Interviewer: A phenylalanine sits on a helix of the target, the bacterial Mut7-C RNAse domain-containing protein, and faces the strands of a 93-residue minibinder.

The target sequence is: MKFIVDKMLGRLAKWLRLFGYDTVYFTEGSDKELVFESVRQQRILLTRDKGISKRKPLKIIFINSEKFAEQIEQLKSDLKIEIDTKKIFTRCIKCNTPLEKIEKEKVKDKVPPYTFETHDDFSYCPKCNKIYWQGSHIELAEKIIEKWQ

The starting binder is: QNITPDSDFALYISVEPLDGSDEPDRYFYVEVKNGEMTVNSDDEEEAKLVKKLAKEALKEGFDSLKESLREKVKNLFSGGRPIKVDVDIKPLQ

Computed backbone of the complex, before any changes:
């Protein structure tokens, strides 16, 4: 299940990436270009533009609310999205790139010393050079995981 | 762009009703890669029809591909009603 998300839903895109969903955040281009990218990439289009949703009922989800918590509830209901704990932190929330495992020894000087001493499993975004570990986005994840369950 | 018959390329096809009807817009992505053609669409049956038309248009000649395909797609979906059909060709990304 892969997504493409219009420019008004940037926070939703980041959360979907956090949960391991391949999610494109479309910020540049016309509505026609957005629909073509959805078709080209075979992605579910998430939008708050009623004009687009009225034309394409299949594979297009109109997001009813501007409130993030309600958007998550809608996706659970409409698409039966579930949190797979094995997929959390497998994808870069900033750029959508799959994370790679990185040996702990290689991150020694790239993370806070306390983090290095208390964690053994690290992941790395090869595109934006960001390093992830369990809890690296704890505030971002905790509230959503609690509500999702 | 220097797209040739031996190149990998894509066709971007849109079909838009002009009469204010309830008919949805249609979008097709056609990919020609390593001599194989695939069509992405929200409707598998329409994708099969467009694939057939794109193959026919390509056999008629690469230089006329856009015009030929536009006419074939227009004939498929028009049903005597005014529609707008756009066909663009681009290299693969």
């Amino acid at each position: 299940m892969k997504f493409i998300v219009d420019k008004m839903l940037g926070r939703l895109a980041k959360w979907l990436r956090l949960f391991g969903y391949d999610t494109v955040y479309f910020t540049e281009g016309s509505d026609k270009e957005l629909v073509f990218e959805s078709v080209r990439q075979q992605r579910i289009l998430l939008t708050r533009d009623k004009g687009i949703s009225k034309r394409k009922p299949l594979k297009i989800i109109f997001i009813n609310s501007e409130k993030f918590a309600e958007q998550i509830e809608q996706l659970k209901s409409d698409l039966k999205i579930e949190i797979d704990t094995k997929k959390i932190f497998t994808r870069c929330i900033k750029c959508n790139t799959p994370l790679e495992k990185i040996e702990k020894e290689k991150v020694k000087d790239k993370v806070p010393p306390y983090t290095f001493e208390t964690h053994d499993d690290f992941s790395y975004c090869p595109k934006c050079n960001k390093i992830y570990w369990q809890g690296s986005h704890i505030e971002l994840a905790e509230k959503i995981i609690e509500k999702w369950q | 762009q220097n797209i040739t018959p031996d190149s990998d390329f894509a066709l971007y096809i849109s079909v838009e009703p002009l009469d204010g009807s309830d008919e949805p817009d249609r979008y097709f992505y056609v990919e020609v890669k390593n001599g194989e053609m695939t069509v992405n669409s929200d409707d598998e049956e329409e994708a099969k029809l467009v694939k057939k038309l794109a193959k026919e248009a390509l056999k008629e000649g690469f230089d006329s591909l856009k015009e030929s395909l536009r006419e074939k797609v227009k004939n498929l979906f028009s049903g005597g009603r005014p529609i707008k059909v756009d066909v663009d060709i681009k290299p693969l990304q």

What surrounds that ring?

Designer: It is the target's F36, covered by the binder's Y12, S14 and Y27. Its helix also presents V35, V39 and R40, and a nearby target loop carries R55 and K56. All structures here are computed, and changes in binding reflect how a model rates each predicted interface, with nothing measured.

Interviewer: What happens with I13V? The binder's I13, in the first strand, only grazes the target's F36.

Designer: Predicted affinity is essentially unchanged. Valine grazes F36 too, so the missing carbon seems unimportant. The starting design remains the running best.

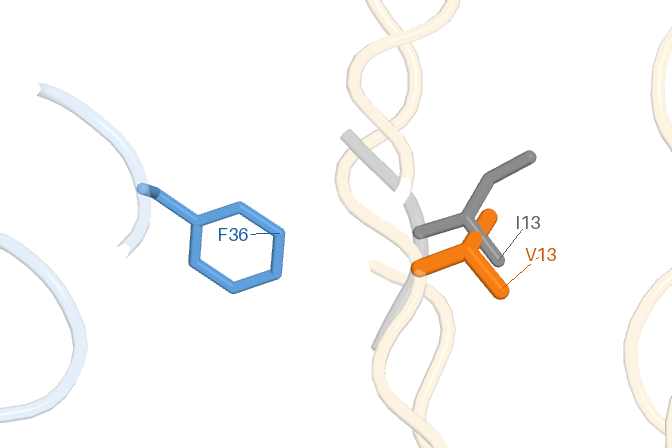
I13V beside the target's F36, with the old side chain gray, the new one orange and target residues blue. These views use one predicted model apiece and draw its polar contacts as dashes; some don't hold up in repeat predictions, and the text doesn't count them.

Interviewer: And P24L with F28E? The loop proline brushes the target's R55, and F28, in the second strand, brushes F36.

Designer: The predicted effect is strongly negative, and the model cannot place this mutant with confidence. Both old residues may support the binder's own shape: proline restrains a loop, and a charged glutamate is a poor substitute for a hydrophobic ring. Either substitution could be responsible.

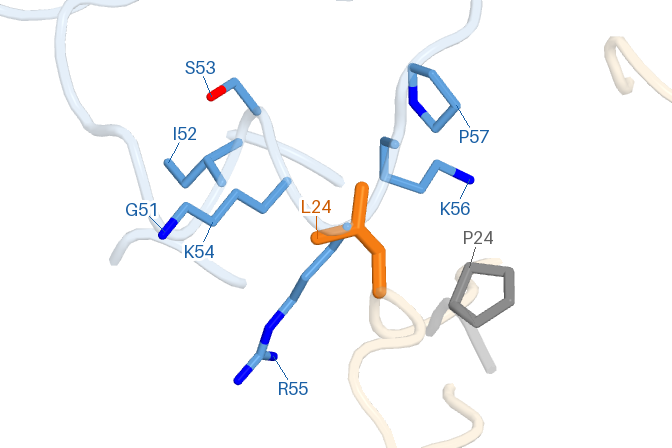
P24L, laid onto the earlier design's pose, near the target's G51 to P57.

Interviewer: In S14P, the first-strand serine hydrogen-bonds to the target's K32 and rests against F36. How does proline fare?

Designer: Predicted affinity decreases sharply, again with no reliable pose. Proline lacks both the hydroxyl and the backbone NH that strands use for pairing, so it probably distorts the sheet facing the target.

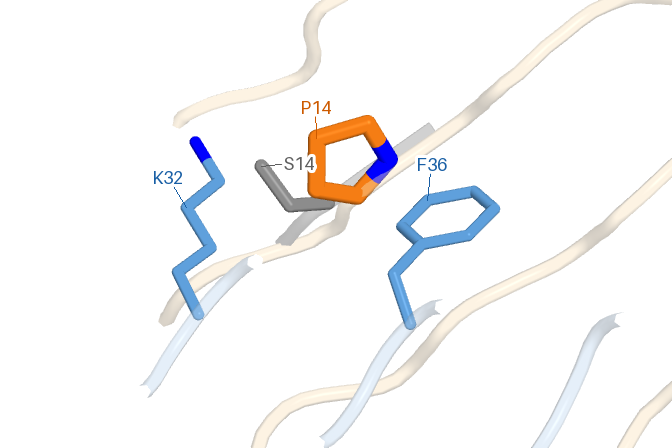
S14P with the target's K32 and F36.

Interviewer: What about D42Y? That binder aspartate sits in a loop, against the target's K56.

Designer: Predicted affinity increases, and this mutant becomes the running best. Tyrosine hydrogen-bonds to the target's S38 and packs against its V39, P57, K59 and I60. The binder's S41 gains a backbone hydrogen bond to the target's Q42, while its E16 loses a salt bridge to K32. The ring likely covers a largely hydrophobic patch that a short, charged aspartate cannot use.

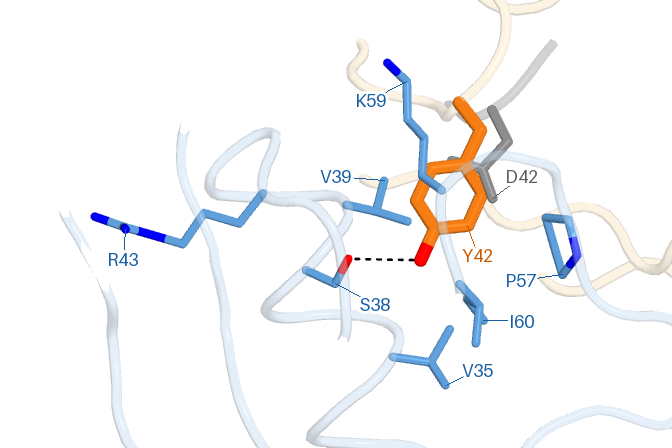
D42Y among the target's S38, V39, P57, K59 and I60.

Interviewer: With Y42 carried forward, what does S41A do to that loop serine's backbone bond to the target's Q42?

Designer: The predicted effect is neutral, so the running best stands. Alanine keeps the bond, which needs no side-chain hydroxyl. The binder's S14 loses its hydrogen bond to K32, apparently at little cost.

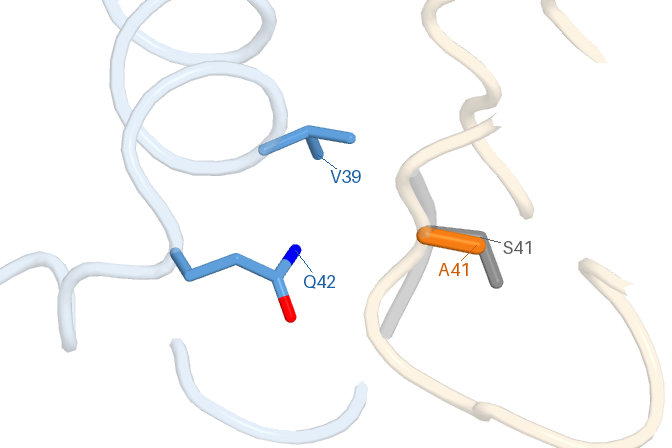
S41A near the target's V39 and Q42.

Interviewer: Take Y27R with F28L, both in the second strand. Y27 lies against the target's V35 and F36, and F28 has only its glancing contact with F36.

Designer: This brings a large decrease in predicted affinity. Both new residues keep those contacts, but arginine puts a positive charge near the target's R55. The binder's D25 now leans on R55, and its S14 and D86 lose their bonds to K32. Charge repulsion and the loss of an aromatic face are plausible causes, though F28L may contribute.

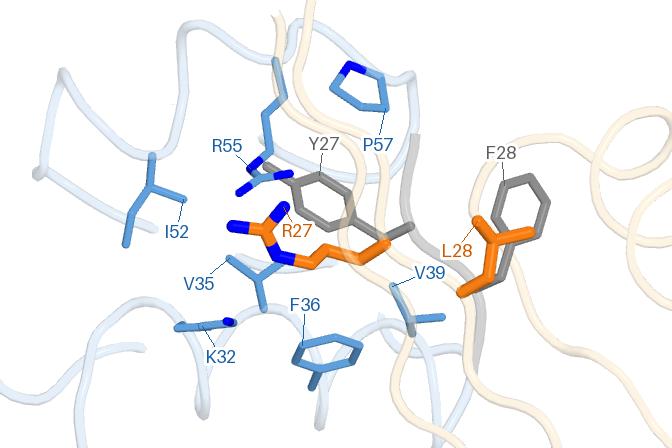
Y27R and F28L near the target's V35, F36 and R55.

Interviewer: How about K59R? This is the binder's own K59, on its helix, with no lasting target contact.

Designer: Predicted affinity holds level. Arginine keeps the charge and makes no steady contact either, which probably explains the indifference. The running best keeps lysine.

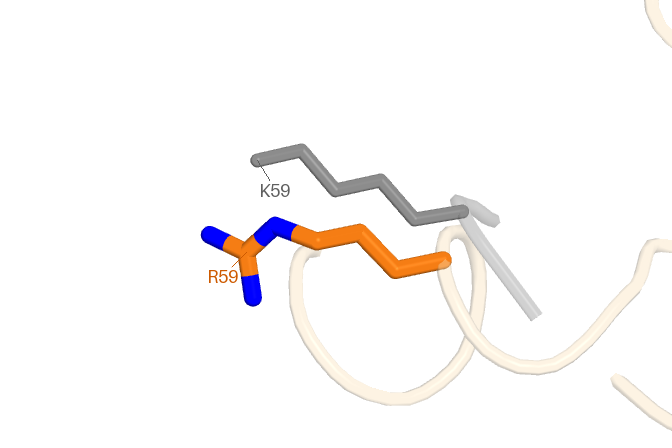
K59R in the binder, with no target residue close enough to draw.

Interviewer: Consider D25A with Y42F. The binder's loop residue D25 skims the target's K54, R55 and P57, while Y42 bonds to S38 and covers the patch around V39.

Designer: The predicted effect is negative. Alanine packs on R55, and phenylalanine preserves the ring's packing but cannot hydrogen-bond to S38. The cost could come from that missing hydroxyl, from removing a negative charge beside a basic loop, or from both.

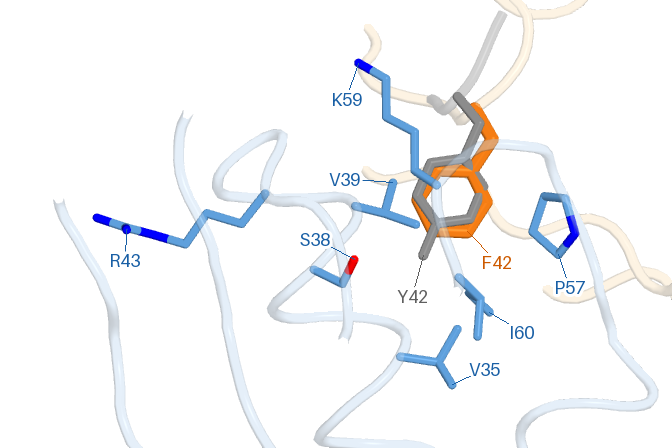
Y42F among the target's S38, V39, P57, K59 and I60.

Interviewer: What of I13L with D25P? Both old residues make light contact, I13 with the target's F36 and D25 with the loop around R55.

Designer: Predicted affinity decreases. Leucine still just reaches F36, and proline settles against the target's S53 and R55. Proline removes the charge and constrains the binder's loop, which may outweigh that packing, but leucine's share is unknown.

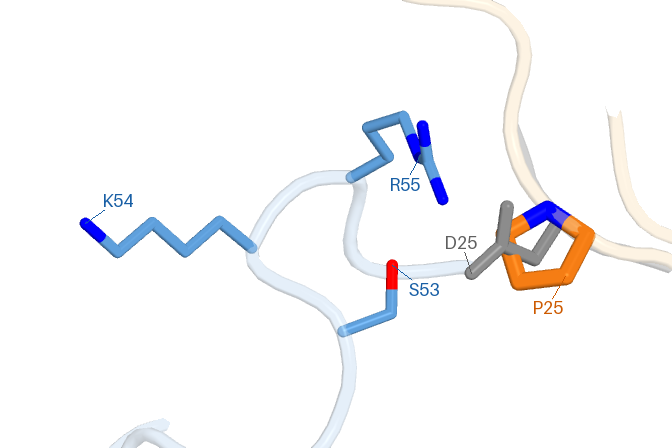
D25P beside the target's S53, K54 and R55.

Interviewer: And Y27Q with S41Q? The tyrosine covers the target's V35 and F36, and the serine's backbone bonds to its Q42.

Designer: Here predicted affinity decreases steeply. Q27 still meets V35 and F36, but Q41 loses the backbone bond and only skims V39 and Q42. The binder's Y42 leaves I60, its D86 loses a salt bridge to K32, and its D25 packs on R55. Glutamine may be too polar to replace the ring at 27, or too long for the loop at 41.

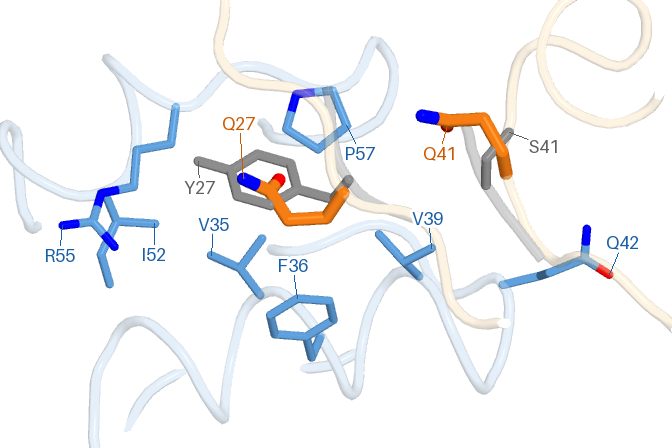
Y27Q and S41Q with the target's V35, F36, V39 and Q42.

Interviewer: What does D25E with Y29W give? D25 skirts the target's basic loop, and Y29, in the second strand, packs against its R40.

Designer: A strongly negative predicted effect. Glutamate hydrogen-bonds to the target's S53 and tryptophan stays on R40, so the contacts don't explain it. Both are larger than the residues they replace, and either might fit poorly. Keeping the charge at 25 does not protect this mutant.

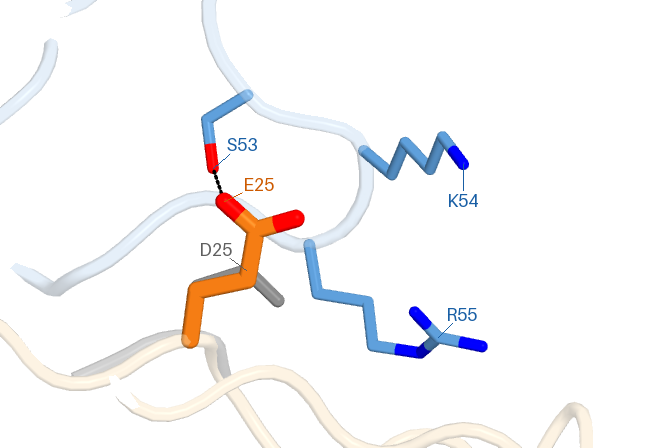
D25E beside the target's S53, K54 and R55.

Interviewer: Now Y12K with D25A. Y12, in the first strand, rests on the target's F36, and D25 lightly touches the loop around R55.

Designer: Predicted affinity decreases with this pair. Lysine still lies against F36, while alanine has no steady contact. The binder's D43 gains a salt bridge to the target's K56, but Y42 comes off P57. A flexible lysine may cover F36 less well than a ring does, although D25A clouds that reading.

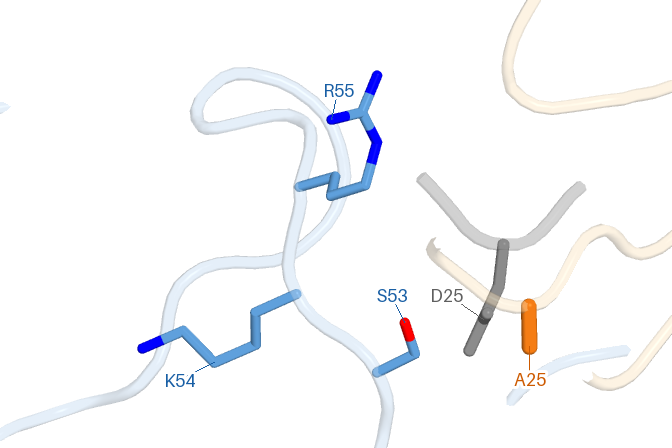
D25A near the target's S53, K54 and R55.

Interviewer: How does Y42M with D86E turn out? Y42 spans the target's S38, V39, P57, K59 and I60, and D86, in the fourth strand, pairs with its K32.

Designer: The predicted effect is negative. Glutamate keeps the salt bridge, and the binder's D25 packs on R55. Methionine reaches V39, P57 and I60 but gives up S38 and K59. That makes the lost tyrosine the likelier cause, though neither substitution appears alone.

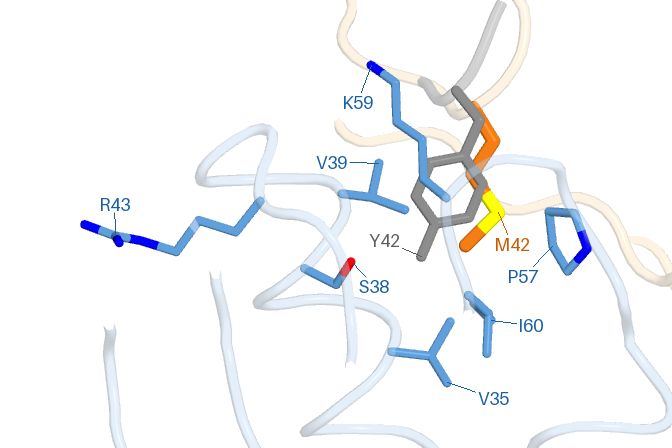
Y42M among the target's S38, V39, P57, K59 and I60.

Interviewer: What about D25I with S41N, replacing the aspartate near the target's R55 and the serine bonded to its Q42?

Designer: Predicted affinity decreases greatly. Isoleucine packs on R55, while asparagine loses the backbone bond and merely brushes V39 and Q42. Glutamine loses that bond too, suggesting that position 41 has little room. Removing the aspartate may add to the cost.

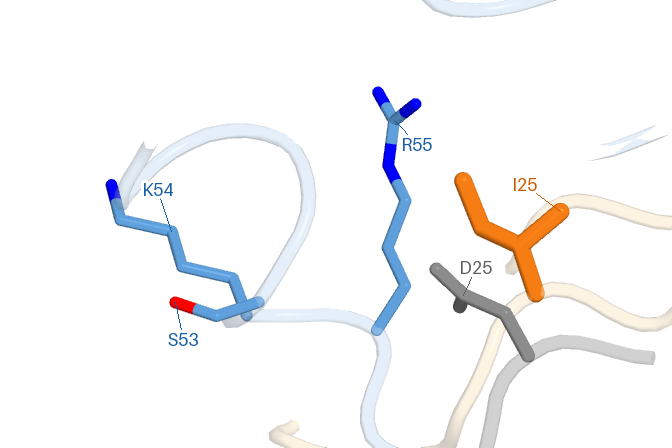
D25I beside the target's S53, K54 and R55.

Interviewer: And F9Y with S41A? F9, in the first strand, has no steady target contact, and S41 has its backbone bond to the target's Q42.

Designer: The predicted effect is positive, making this the running best. Y9 makes no steady contact either, and A41 keeps the bond. The binder's P24 now packs on the target's P57, D25 on R55, and Y42 on S38. The binder's S14 and D86 release K32, and its N40 stops packing on Q42. Since S41A alone is neutral, F9Y or the combination may subtly reseat the binder, but the contacts reveal no direct cause.

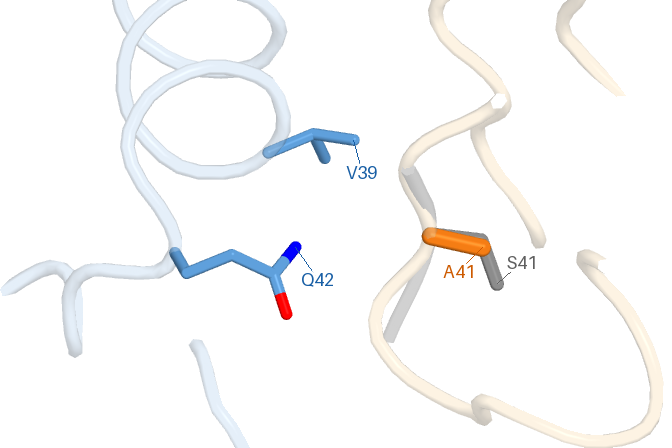
S41A next to the target's V39 and Q42.

Interviewer: From there, what does Y12R with A41L do? Y12 lies on the target's F36, and A41 bonds to Q42 through its backbone.

Designer: The decrease in predicted affinity is large, and the pose shifts. Arginine stays on F36 and forms a salt bridge with the target's E33, but leucine has no steady contact. The binder's Y27 picks up R55 and its Y42 picks up L58, while P24 leaves P57 and D25 loses hydrogen bonds to the backbone of K54 and R55. Bulk at 41 could be displacing the binder, though losing the ring at 12 may also matter.

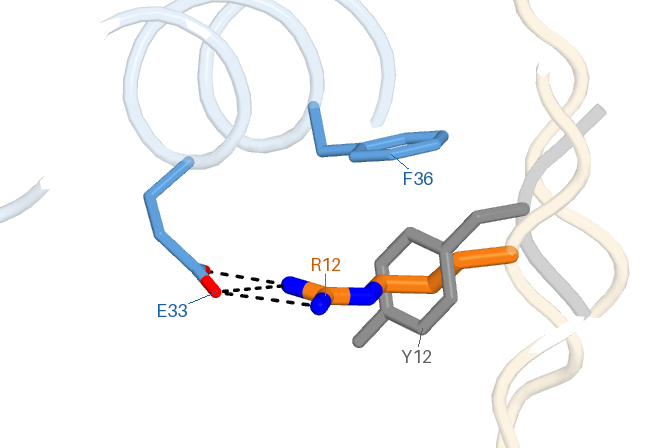
Y12R with the target's E33 and F36.

Interviewer: Which design is best overall?

Designer: The one carrying F9Y, S41A and D42Y. Its predicted affinity increases greatly over the start, and its modelled interface is confident.

Its sequence is: QNITPDSDYALYISVEPLDGSDEPDRYFYVEVKNGEMTVNAYDEEEAKLVKKLAKEALKEGFDSLKESLREKVKNLFSGGRPIKVDVDIKPLQ

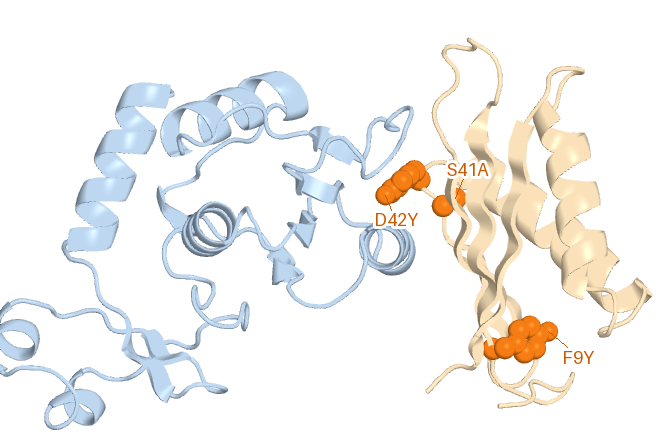
The whole final complex, with the target pale blue, the binder pale orange and side chains that differ from the start as orange spheres.

Interviewer: So what does this target want from a binder?

Designer: The predictions favor aromatic side chains along its helix: the binder's Y12 on F36, Y27 on V35 and F36, and Y29 on R40, with N40 bonding to the R40 backbone. The clearest evidence is for tyrosine at 42, whose ring covers the target's V39, P57, K59 and I60 while its hydroxyl reaches S38.

They also favor a small residue at 41 and aspartate at 25, which in the final design hydrogen-bonds to the target's S53 and the backbone of K54 and R55, beside P24 resting on P57. Contacts with K32 seem dispensable. The predictions argue against proline at 14, bulk at 41, positive charge at 27, and trading the rings at 12, 27, 28 or 42 for flexible side chains. Apart from the proline, those warnings come from paired substitutions, so the blame for each remains an inference.